The target is a thioredoxin domain-containing protein from Neisseria. Its binding site is mostly helical, with a little strand and loop, and mixes hydrophobic side chains with polar and charged ones.

Target sequence: MAAYAEYLDFDTEEDKLKQQQLYQETELSVQTVAAVKKISRPQNWLLAAAPYCPDCRVFVPFIQKMAELNPNIRINYIARNDFDDSSRFENPRQQKIVRANQKIPALFLMGHEEAGPVFNEFPQVVLNQIAADETRRTELRDAYRVGEFNADIEAQIVAALAWAEQRC

The starting minibinder, 85 residues long: MKEELKKLFEKLKGLSSEEFSEVAEKLIEEGEPNFALAASFHMLQTGKITSEQFAKLEDAWDEKTGGKGFQEVLETIGKISEILQ

Each step makes one or two swaps in the template, meaning the best design so far. Every structure and every effect on binding described here comes from computation, not from an experiment.

## Step 1: D62P and L74Q

Binder D62, in helix 4, forms a salt bridge with target R167, while L74, in helix 5, rests on target V118 and Q156. With D62P and L74Q, the complex is predicted to be far less stable. No reliable pose emerges. Proline may disrupt the helix, and glutamine may suit a greasy contact poorly.

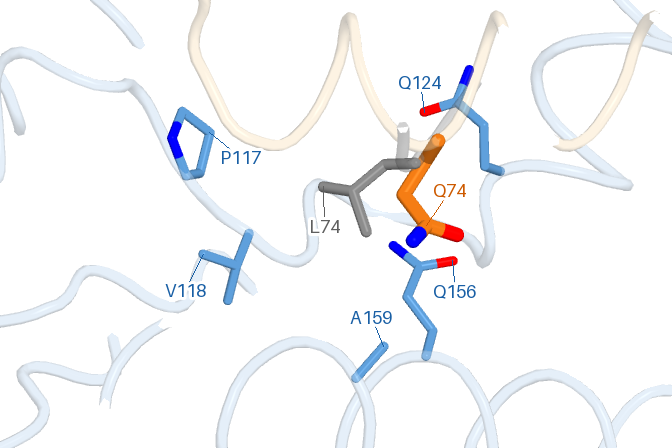
L74Q beside target V118 and Q156, with the old side chain gray, the new one orange and target residues blue. The close-ups each come from a single predicted structure, whose polar contacts are dashed; the text counts only contacts that most of the models share.

## Step 2: E58A and Q71K

Binder E58 lies against target A162 and Q166 and hydrogen-bonds to the W163 backbone. Binder Q71 bonds to the target backbone at A115 and P117. On this prediction, E58A with Q71K would make binding much weaker. The binder cannot be placed with confidence, perhaps because polar anchors on separate helices change together.

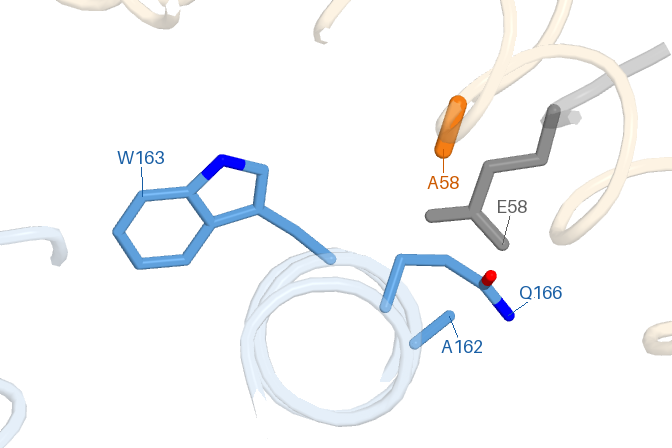
E58A near target A162, W163 and Q166.

## Step 3: S51Y and S81W

Binder S51 touches target K38, and S81 meets target V125 and hydrogen-bonds to D152. For the S51Y and S81W variant, predicted affinity declines sharply. There is no trustworthy pose, but either bulky ring could crowd a spot where serine fits.

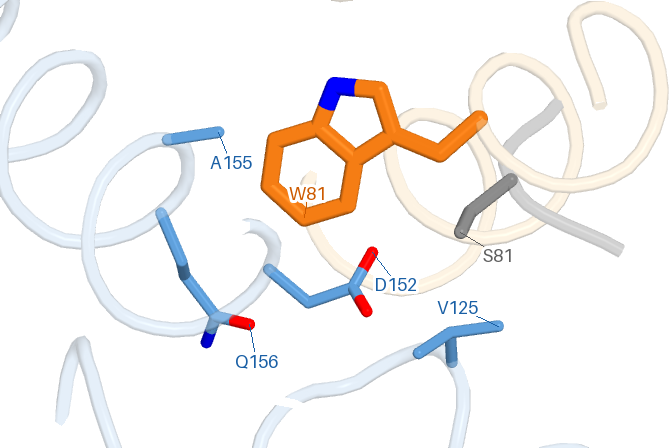
S81W among target V125, D152, A155 and Q156.

## Step 4: E82S and Q85Y

Binder E82 leans on target Q129, and the terminal Q85 grazes target V125, Q129 and F149. Assuming the binder acquires E82S and Q85Y, the modelled complex is far less stable. Its geometry is uncertain, so contacts cannot explain the loss.

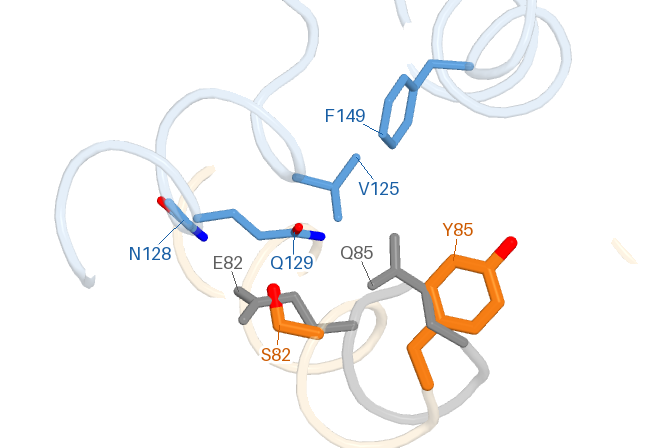
E82S and Q85Y near target V125, N128, Q129 and F149.

## Step 5: F41M

Binder F41, in helix 3, covers target A159 and A162. F41M is predicted to make binding weaker. Methionine reaches only A159, and binder E58 loses its bond to the target backbone. A broad ring probably covers these small alanines better than a flexible chain does.

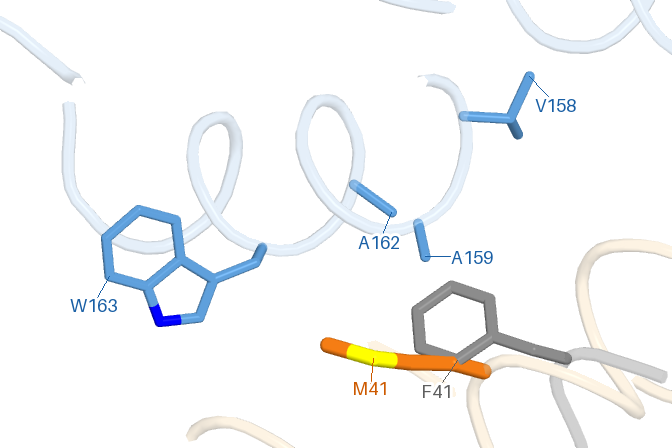
F41M facing target V158, A159, A162 and W163.

## Step 6: F54W and F70V

Binder F54 sits on target A162, while F70 nestles among target V118, A159, A160 and W163. For F54W with F70V, computed affinity falls steeply, and no dependable pose is found. Valine may be too small for the hydrophobic patch, or tryptophan too large for its own spot.

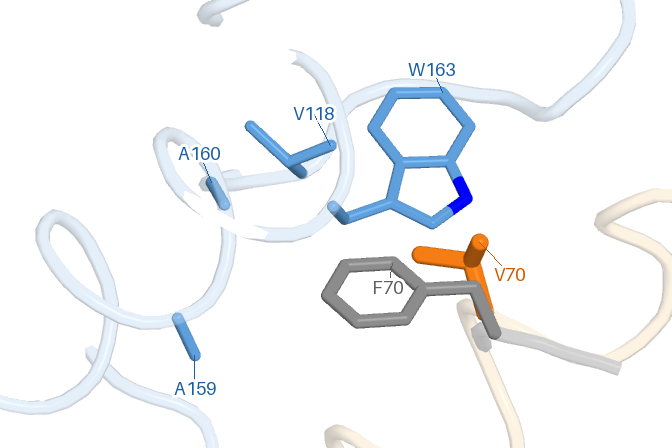
F70V among target V118, A159, A160 and W163.

## Step 7: Q71Y

Binder Q71 hydrogen-bonds to the target's loop backbone at A115 and P117. With Q71Y, the complex is expected to be less stable. Yet tyrosine bonds to the backbone of target A115 and G116 and lies along the stretch from A115 to V118. These richer contacts do not explain the decline.

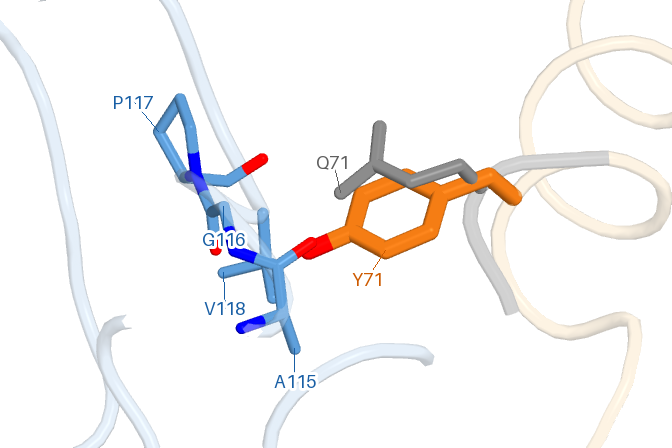
Q71Y alongside target A115, G116, P117 and V118.

## Step 8: K79H

Binder K79, in helix 5, only brushes target N128. On this prediction, K79H would make binding stronger. Histidine settles against N128 and hydrogen-bonds to it, although binder E58 loses its bond to the target W163 backbone. A compact polar ring may be easier to hold in place than a long lysine. K79H joins the template.

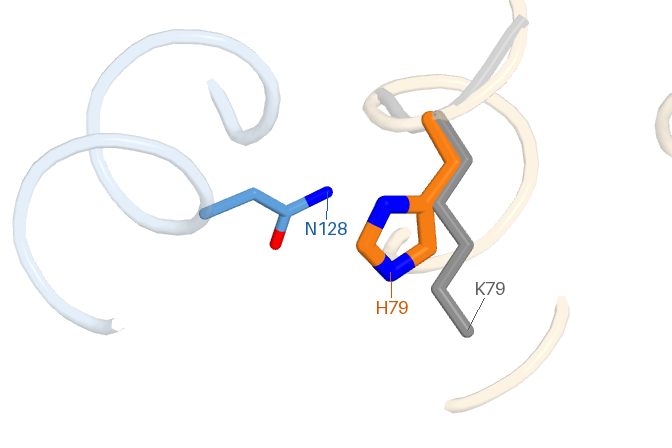
K79H next to target N128.

## Step 9: E58D

Binder E58 now rests on target A162 and Q166. For the E58D variant, predicted affinity improves. Aspartate keeps Q166 and forms a salt bridge with target R167. Nearby, binder F41 shifts from target A162 to W163, Q45 bonds to the target A155 backbone, and binder S51 and W61 lose contacts. The shorter acid seems to permit a better overall seating, and it is carried forward.

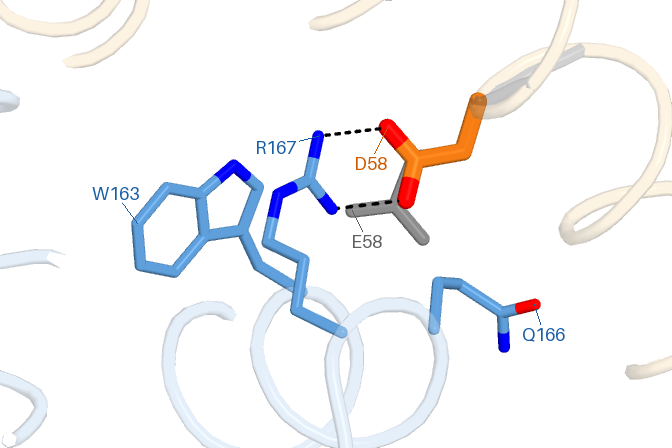
E58D near target W163, Q166 and R167, with the old binder overlaid on the new pose.

## Step 10: E82N

In this template, binder E82 only skims target V125, N128 and Q129. Assuming the binder acquires E82N, the computed complex is much less stable. Asparagine hydrogen-bonds to Q129, while binder Q45 slips off target V158. That hardly explains so large a drop, though glutamate's length or charge may matter, as step 4 also hints.

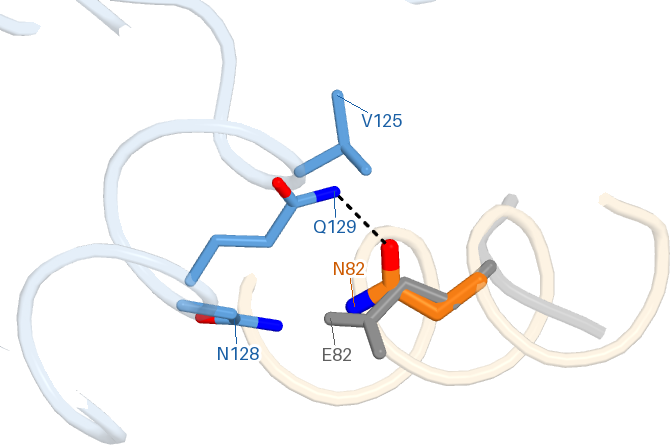
E82N beside target V125, N128 and Q129.

## Step 11: F70Y and I77F

Binder F70 presses on target V118 and W163, while I77 scarcely reaches target A159. Together, F70Y and I77F are predicted to strengthen binding. Tyrosine keeps the same partners, and F77 spreads across target A155, Q156 and A159. Binder L74 also gains target Q156, and E82 gains target Q129. Fuller packing along helix 5 is a plausible cause, though neither swap is tested alone. Both enter the template.

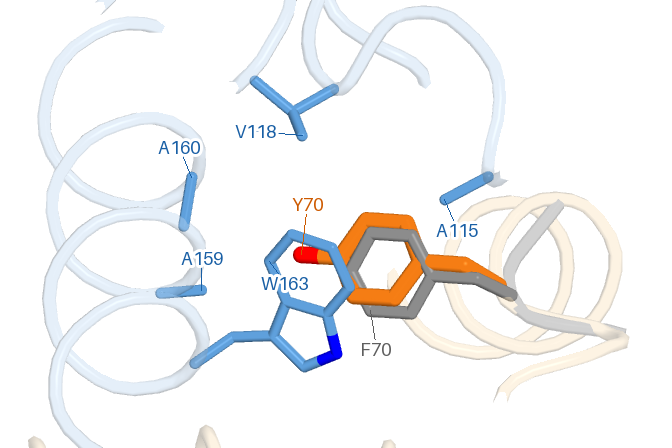
F70Y with target V118, W163 and their neighbors.

## Step 12: L37K and E75Q

Binder L37 lightly touches target W163, and E75 bonds through its own backbone to target N128. For L37K with E75Q, modelled affinity declines. The backbone bond survives, but K37 lands near target R167, suggesting repulsion between positive charges.

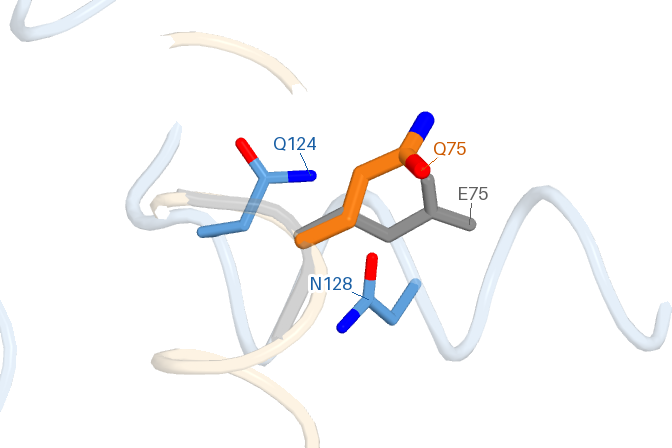
E75Q near target Q124 and N128.

## Step 13: L37I and F77S

Binder L37 sits at the fringe of target W163, and F77 covers target A155, Q156 and A159. With L37I and F77S, the complex is predicted to be far less stable. Neither new residue keeps a lasting hold on the target, and binder Q45 and E82 lose packing too. The gap left by the ring is the likeliest cause.

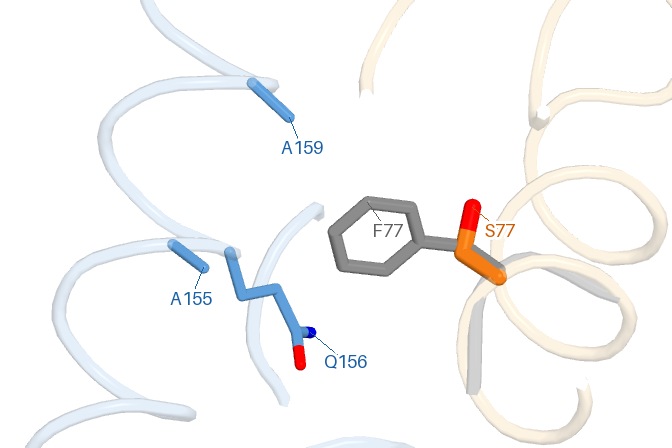
F77S opposite target A155, Q156 and A159.

## Step 14: F54Y and S81L

Binder F54 rests on target A162, and S81 now makes only glancing contact with target D152. On this prediction, F54Y with S81L would make binding stronger. Tyrosine stays on A162 and leucine reaches target A155, while binder F77 gives up target Q156. Leucine may extend the hydrophobic cover, but either swap could contribute. Both are kept.

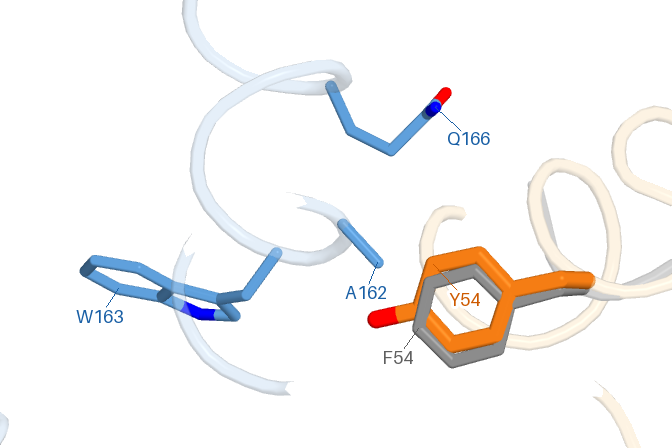
F54Y by target A162, W163 and Q166.

## Step 15: A55L and L74P

Binder A55 grazes target Q166, while L74 fits against target V118, Q124 and Q156. For A55L with L74P, predicted affinity drops sharply, leaving no credible pose. Proline probably distorts helix 5, and this pair, like that in step 1, removes a well-packed leucine.

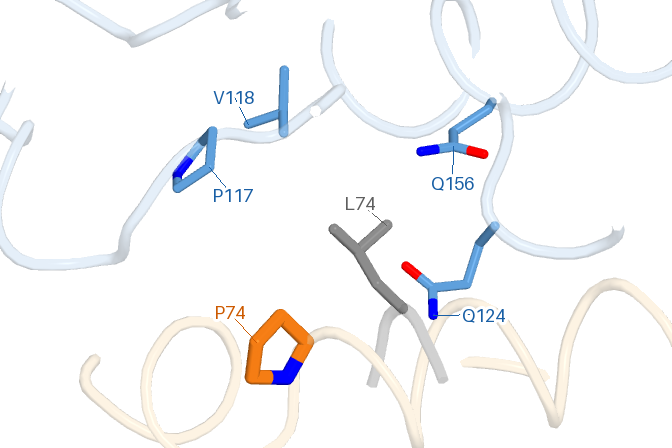
L74P near target V118, Q124 and Q156, with the variant overlaid on the earlier design's pose.

## Step 16: Q85R

Binder Q85 sits loosely by target V125, F149 and D152. Given Q85R, the complex is expected to be about as stable as before. Arginine lies on F149 and forms a salt bridge with D152, but such contacts may be worth little at a mobile chain end. The template keeps Q85.

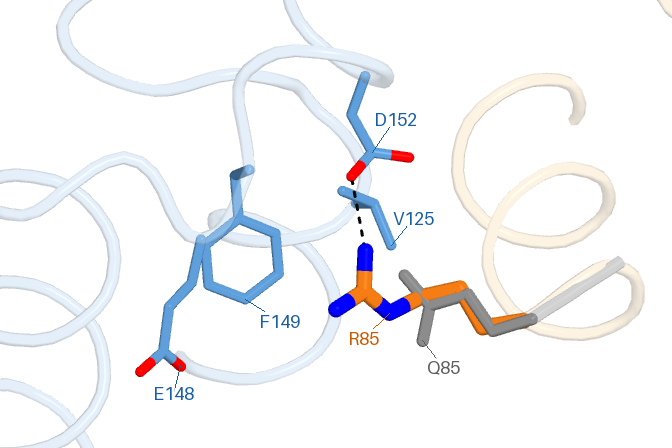
Q85R near target V125, E148, F149 and D152.

## Step 17: F41D and E75I

Binder F41 contacts target A159 and W163, and the backbone of binder E75 bonds to target N128. F41D with E75I is predicted to weaken binding. Aspartate retains only A159. Isoleucine keeps the backbone bond and touches target Q124, which binder L74 loses. Replacing a ring with a charge on a hydrophobic surface is the probable cost.

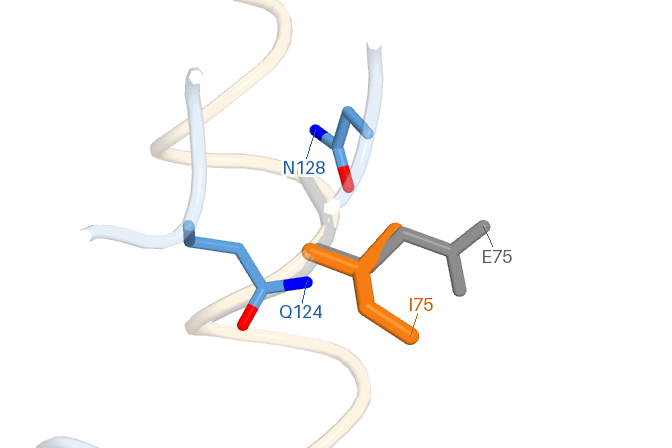
E75I beside target Q124 and N128.

## What this target wants

The best design carries F54Y, E58D, F70Y, I77F, K79H and S81L. It is predicted to bind far better than the starting design, with a confidently modelled interface.

Its sequence: MKEELKKLFEKLKGLSSEEFSEVAEKLIEEGEPNFALAASFHMLQTGKITSEQYAKLDDAWDEKTGGKGYQEVLETFGHILEILQ

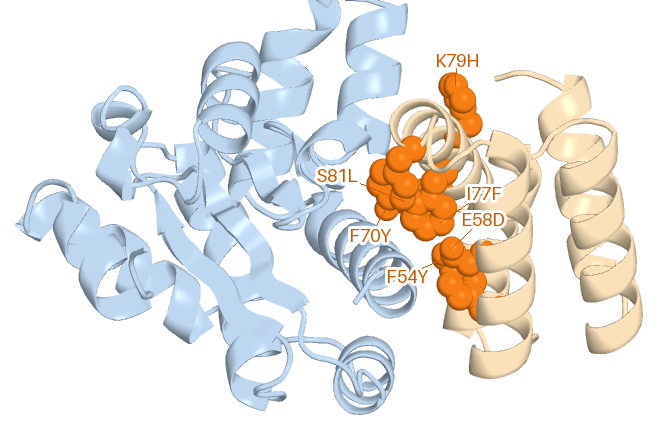
The whole final complex, with the target pale blue, the binder pale orange and side chains that differ from the start as orange spheres.

The predictions favor broad hydrophobic cover over target V118, A155, A159, A162 and W163. The binder supplies it with aromatic rings at 41, 54, 70 and 77 and leucines at 74 and 81, although much of this evidence comes from paired swaps.

Around that core, they favor well-matched polar residues. Binder aspartates at 58 and 62 pair with target R167, and glutamines at 45 and 71 bond to the target backbone. Binder H79 sits against target N128, and E82 is best kept beside target V125 and Q129.

The predictions argue against prolines in the interface helices, smaller replacements for the core rings, and positive charge near target R167. Tryptophan at binder 54 or 81 is also suspect, though neither is tried alone. Extra contacts are not enough by themselves: at binder 71, 82 and 85, swaps that add them bring no gain in predicted binding.